Interface edits in a minibinder against an AIG2-like protein

The target was a gamma-glutamylcyclotransferase AIG2-like domain-containing protein from a Candidatus Lokiarchaeota archaeon. Its site spanned helices, loops and strands, and mixed aromatic side chains with charged and polar ones.

Target sequence: MNNKKYSVVGYGTFITRGYWKDKSNVRVCKVIGFRRVFPEGNWFPYVLPDKESSFWALKFDVNLEELRELDIYEGVPAGLYKRIKTIIQVKDGIEEKAFIYVPTEKTITQQQLTIDMDKTDRWKEEIKKHHEIVDKFPKLSN

Starting binder, 81 residues: MPFIDAGKVERITVLGSSKRFVNAALTLKSGRIVYGPFTREEFEEFVKEFIKANGSINFEELKERVKGFSEESARKVYESA

Co-folded model of the target and the binder:
């Protein structure tokens, strides 16, 4: 039994499907050094490293069992995503460490992901459809 | 809700599952593979659409074309399709 908590960044379906709603320590956060890209035809985005980029997301805490379920959701055992630690900015620019799921090199190659493929920023269009979420976390629409 | 037309899917391979979630590879008839997270409910509904969109395939063909899905779960979805 593991009662340790792990901070995780939700930047796509974890936000829009409401996974955060029953989690503790939910906060808006700024993810630094990554760009969210939302390929046409996908129902989920990716994040890619990009030193000049940042984006708004949610941070929430999970226990170990929940973290293992998120690994399944993201296909970590199959090599689709990997879980890495990154630094996020929360209230007033205070920095914290959190896990973020990023595509593996295999996935980037196979899906032909690039940082400039989502020039219209489809996330902004998608999150605006979720009025309840934007009302609670207005920065998610920035 | 996936944007993929189930009629364009040749094979579904479950890569992992839990009570709440399924991650699956959708091998399209074009040969392209789309990986995707589902809630369990979304996945089951997508399999029903897959059955219907591919000529109302029988259960034995379903088992060949949907791998990594338990036989009990597959039969439950099939019988409700």
């Amino acid at each position: 039994m593991n009662n340790k908590k792990y901070s995780v960044v939700g930047y796509g379906t974890f936000i829009t499907r409401g996974y955060w709603k029953d989690k503790s320590n939910v906060r808006v956060c700024k993810v630094i050094g990554f760009r969210r890209v939302f390929p046409e035809g996908n129902w989920f985005p990716y994040v890619l490293p990009d030193k000049e980029s940042s984006f708004w997301a949610l941070k929430f805490d999970v226990n170990l069992e929940e973290l293992r379920e998120l690994d399944i959701y993201e296909g970590v055992p199959a090599g689709l995503y990997k879980r890495i630690k990154t630094i996020i900015q929360v209230k007033d620019g205070i920095e914290e460490k959190a896990f973020i799921y990023v595509p593996t090199e295999k996935t980037i190659t196979q899906q032909q992901l690039t940082i400039d493929m989502d020039k219209t920023d489809r996330w902004k269009e998608e999150i605006k459809k979720h009025h309840e979420i934007v009302d609670k976390f207005p920065k998610l629409s920035n | 809700m996936p944007f993929i037309d189930a009629g364009k899917v040749e094979r579904i391979t479950v890569l992992g599952s839990s009570k709440r979630f399924v991650n699956a590879a959708l091998t399209l008839k074009s040969g392209r593979i789309v990986y995707g997270p589902f809630t369990r409910e979304e996945f089951e509904e997508f399999v029903k659409e897959f059955i219907k969109a591919n000529g109302s395939i029988n259960f034995e063909e379903l088992k060949e074309r949907v791998k990594g899905f338990s036989e009990e779960s597959a039969r439950k979805v099939y019988e409700s399709a």

All structures and binding outcomes were predicted, and none was measured. Each variant was compared with the parent sequence, the best design up to that point.

1. N23H+V34D ranked lower than the parent sequence. On binder strand 2, N23 had hydrogen-bonded to the backbone of target Y73 and rested against G75, while binder V34, on strand 3, grazed target W43. The variant could not be placed reliably. Either a disturbed hydrogen bond or a new charge beside the tryptophan may have been responsible.

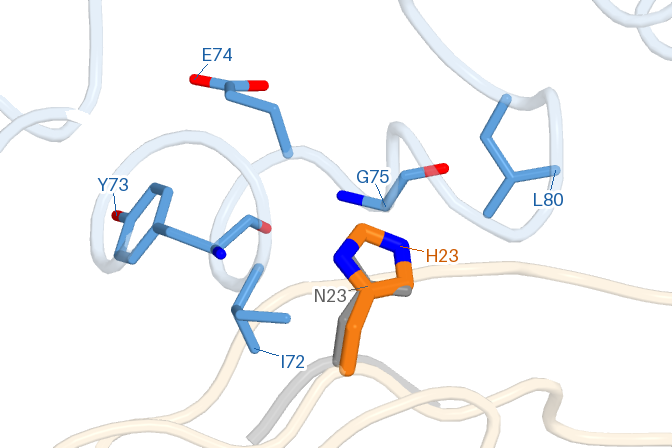
N23H is shown near target Y73 and G75, with the old side chain gray, the new one orange and target residues blue. Throughout, dashed lines are the polar contacts of just the one model drawn; the text follows the consensus of the predictions, so the two can differ.

2. P37M+E42R was predicted to impair binding. Binder P37, on strand 3, had touched target W43, F44 and Y73, and binder E42, on helix 1, had formed a salt bridge with target R17. Reversing that charge could cause repulsion, but no dependable model of the complex emerged.

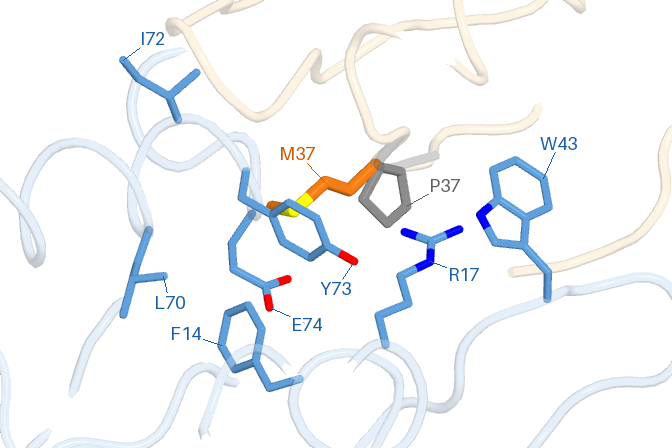
P37M is overlaid on the earlier design's pose, near target R17, W43 and Y73.

3. P37K ranked far higher and became the parent sequence. The lysine kept the contacts with target F44 and Y73, and added a salt bridge to E74 and a hydrogen bond to Y81. Its backbone hydrogen bond went to target R17 instead of W43. Lysine probably suited this spot because its hydrocarbon stem could lie against aromatic rings while its charged tip reached polar partners. Elsewhere, binder I4 replaced F38 against target W43, and binder Y35 lost its packing against target Q110.

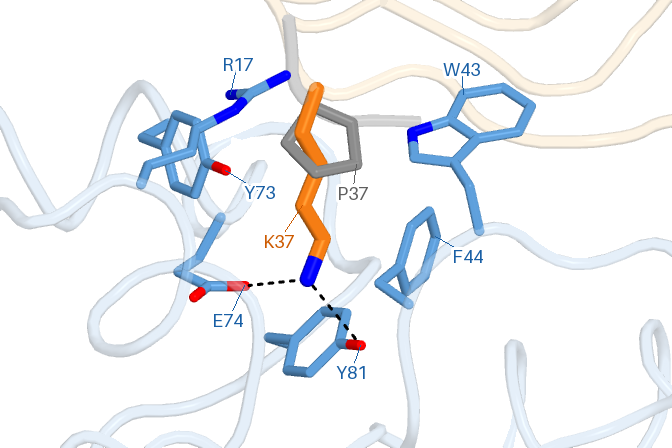
P37K is shown among target F44, Y73, E74 and Y81.

4. S56G left the ranking essentially unchanged and was not kept. Neither residue at this binder loop position made lasting contact with the target, which probably explained the tolerance.

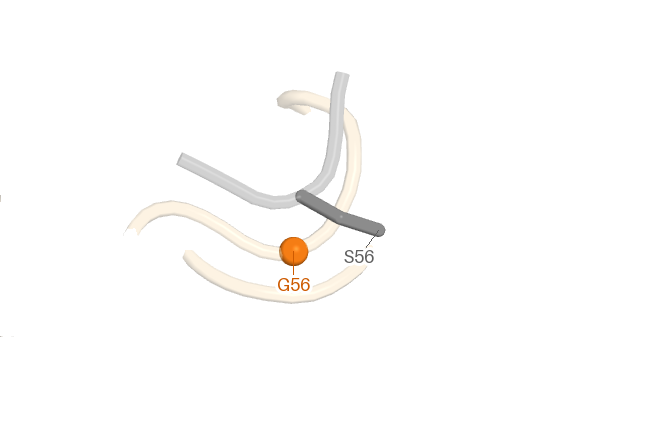
S56G is shown, with no target residue near enough to draw.

5. E42Q was predicted to be harmless, but was not adopted. The salt bridge from binder helix 1 to target R17 gave way to a marginal contact, suggesting that this ion pair contributed little.

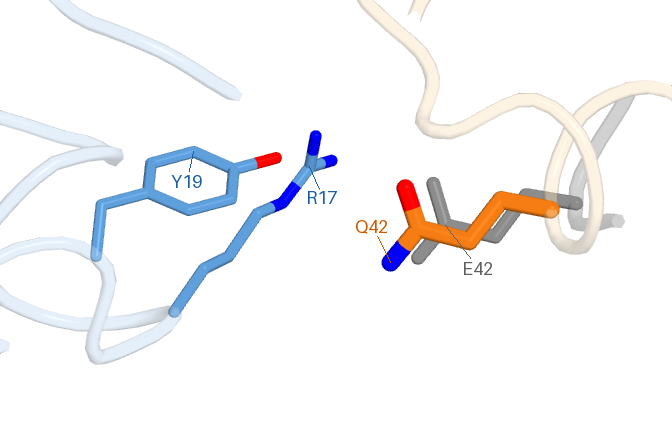
E42Q is shown beside target R17 and Y19.

6. With R32A, the design ranked lower. The arginine, on binder strand 3, had only brushed target E40, and alanine made no stable contact. Binder Y35 and F38 gained packing against target F44 and W43, respectively, so direct contacts explained the decline poorly. A longer-range attraction to target E40 may have been lost.

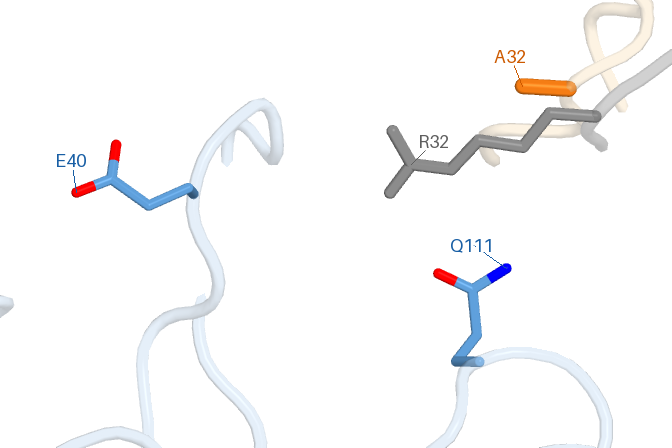
R32A is shown with target E40 and Q111.

7. R20G+F21I was predicted to be very harmful. Binder R20 had sat in a loop near the like-charged target K23, and binder F21, on strand 2, had lain against target Y19, E69 and Y73. No trustworthy arrangement was found for the variant. Loss of the ring, a loop loosened by glycine, or both could account for this.

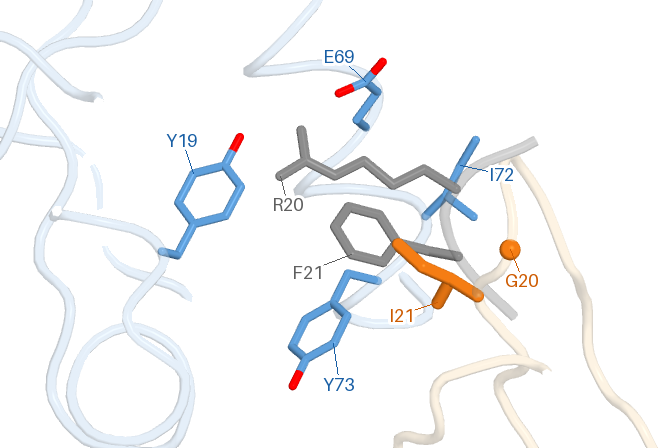
R20G+F21I is shown near target Y19, E69 and Y73.

8. L15V+L26M ranked lower. On binder strand 1, L15 had reached target A78 and L80, whereas the shorter valine reached only A78. On strand 2, methionine lost the contact that binder L26 had made with target W43. Thinner hydrophobic packing was a likely cause, although the two losses could not be separated.

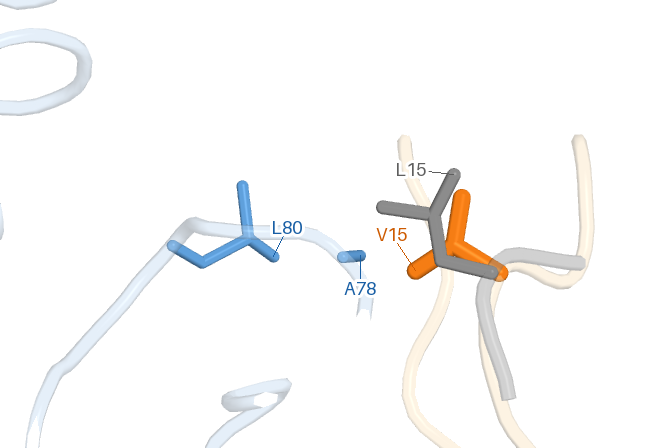
L15V is shown beside target A78 and L80.

9. For K37R+F38L, predicted binding was greatly impaired, and the binder's placement became uncertain. Binder K37 had engaged target E74 and Y81, while its strand neighbour F38 only skimmed target R17 and Y73. Arginine preserved the charge, but its broader tip may have fitted poorly. A cost from the leucine could not be excluded.

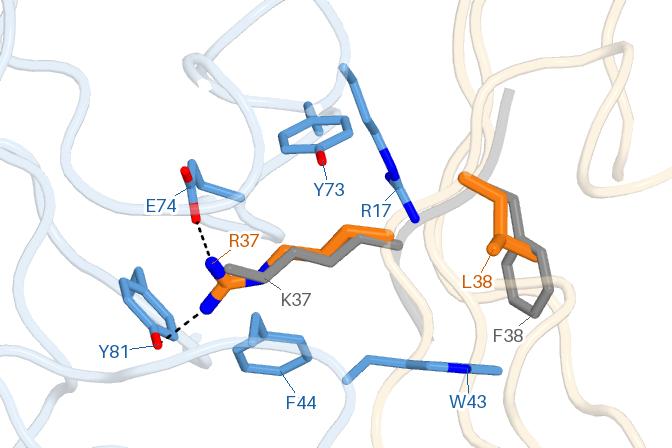
K37R+F38L is shown among target R17, Y73, E74 and Y81.

10. S18K+Y35H was predicted to be harmful. At binder loop position 18, a hydrogen bond to target E69 was replaced by packing against E69 and I72. On strand 3, histidine kept the tyrosine's contact with target L80 but lost Q111, and binder L15 also separated from target L80. The new packing apparently did not offset these losses.

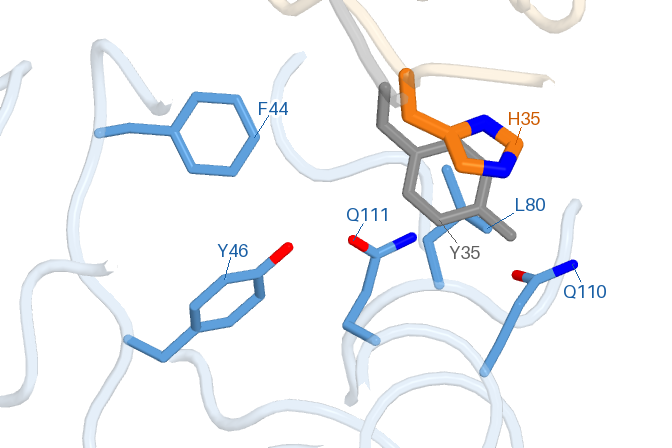
Y35H is shown near target L80, Q110 and Q111.

11. F21D+G36S ranked far lower and gave no reliable complex. Aspartate replaced the binder ring that had met target Y19, E69 and Y73, plausibly setting one acid against another. Binder G36, on strand 3, had lightly touched target W43, and even a small side chain there might have caused crowding.

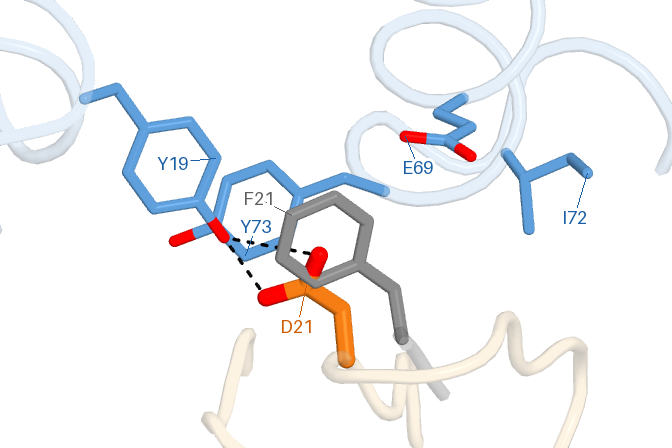
F21D is shown with target Y19, E69 and Y73.

12. R20Y was predicted to impair binding. It removed the binder loop's positive charge near target K23 and added packing against target E69. Both changes looked favorable, so the contacts did not explain the result.

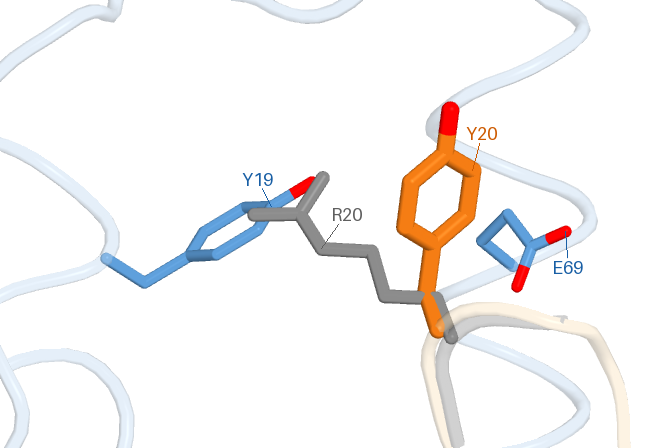
R20Y is shown beside target Y19 and E69.

13. With Y35F+K37E, the design ranked far lower, and its position on the target was unresolved. Glutamate at binder position 37 would be expected to repel target E74, the lysine's former partner. Binder Y35, previously against target L80 and Q111, also lost its hydroxyl, at an unknown cost.

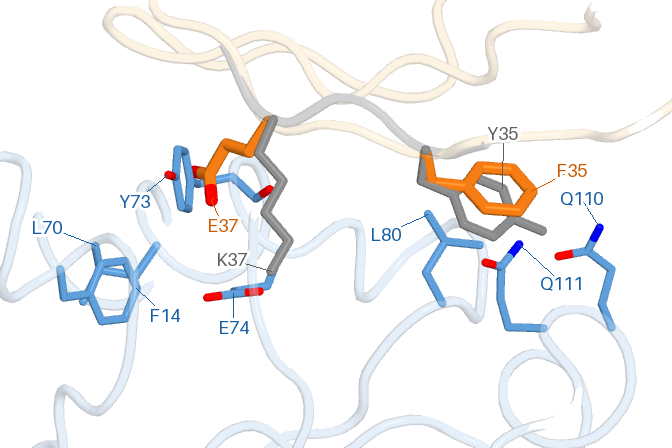
Y35F+K37E is overlaid on the earlier design's pose, near target E74, L80 and Q111.

14. F3L ranked about level with the parent sequence and was not kept. In this binder loop, leucine retained the contact with target W43 but lost N42, while binder F38 gained packing against W43. An aromatic ring therefore seemed unnecessary at position 3.

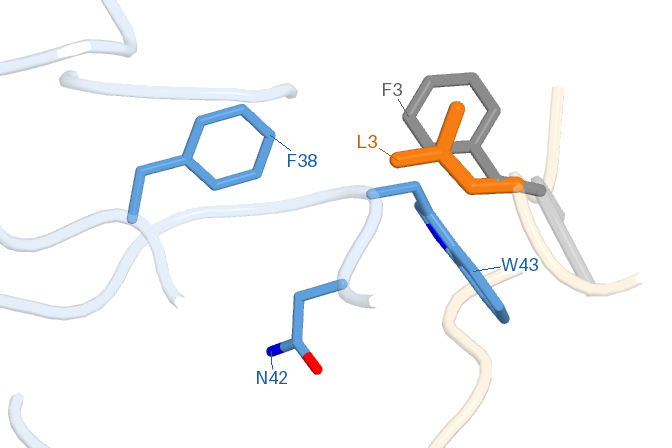
F3L is shown near target N42 and W43.

15. F3Y+T39E was predicted to improve binding greatly, and both edits joined P37K in the parent sequence. Binder Y3 stayed against target W43 but lost N42, and binder F38 gained contact with W43. On strand 3, T39 had scarcely reached target R17, whereas glutamate packed against target Y19 and hydrogen-bonded to it. A carboxylate is a good acceptor for a tyrosine hydroxyl, making this a plausible source of the gain, but neither edit was tested alone.

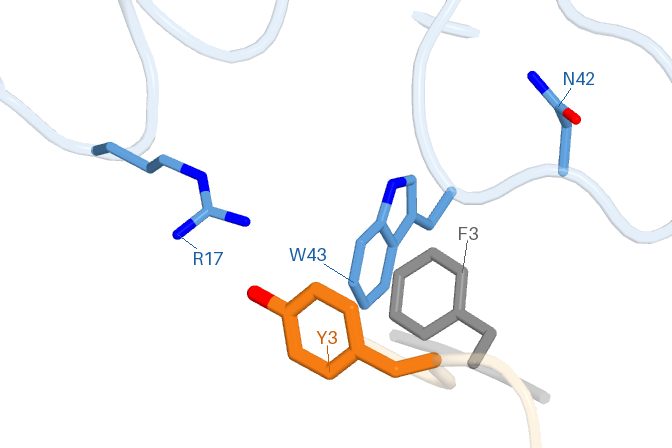
F3Y is shown with target R17, N42 and W43.

16. S18A+K37A ranked far lower, with no credible bound arrangement. Alanines could supply neither the hydrogen bond from binder S18 to target E69 nor the links from binder K37 to target E74 and Y81. Given the earlier effect of P37K alone, losing the lysine probably contributed.

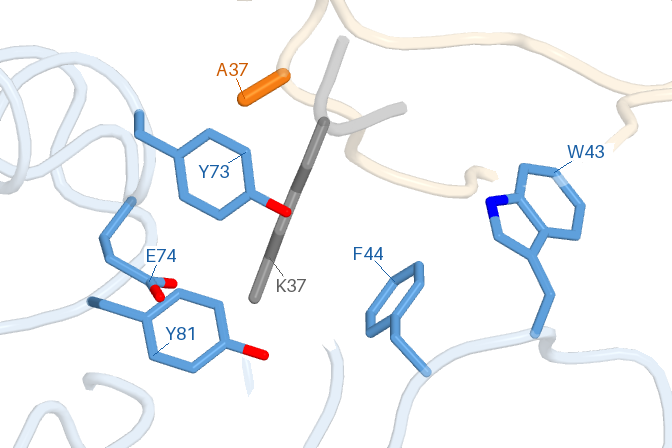
K37A is shown among target F44, Y73, E74 and Y81.

The best design was variant 15, carrying F3Y+P37K+T39E. It ranked far higher than the starting binder, and its interface was predicted with confidence.

Final sequence: MPYIDAGKVERITVLGSSKRFVNAALTLKSGRIVYGKFEREEFEEFVKEFIKANGSINFEELKERVKGFSEESARKVYESA

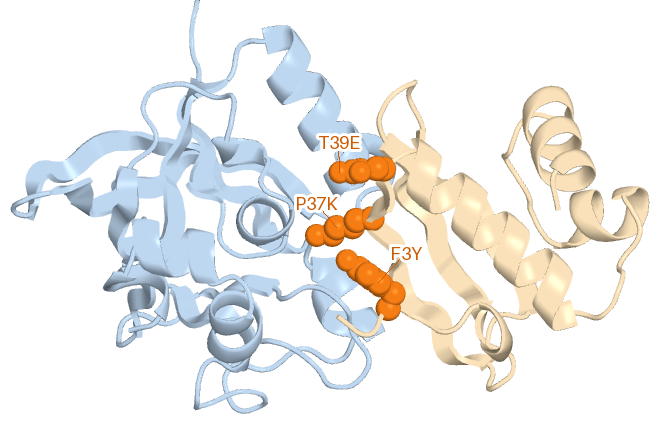
The final complex is shown with the target pale blue, the binder pale orange and side chains that differ from the start as orange spheres.

The predictions favored an interface built around binder strand 3. The clearest preference was for lysine at position 37, lying against target F44 and Y73 and reaching E74 and Y81. Glutamate at binder position 39, facing target Y19, was favored jointly with tyrosine at position 3, facing target W43. Single edits supported keeping binder R20 and R32. Paired edits gave less direct support for aromatic rings at binder positions 21 and 35, leucine at 15, and small hydrogen-bonding side chains at 18 and 23.

Binder positions 3, 42 and 56 tolerated leucine, glutamine and glycine, respectively. The changes most disfavored by the predictions were those replacing binder K37, even with arginine, or removing the ring of binder F21, although each such variant also carried a second edit.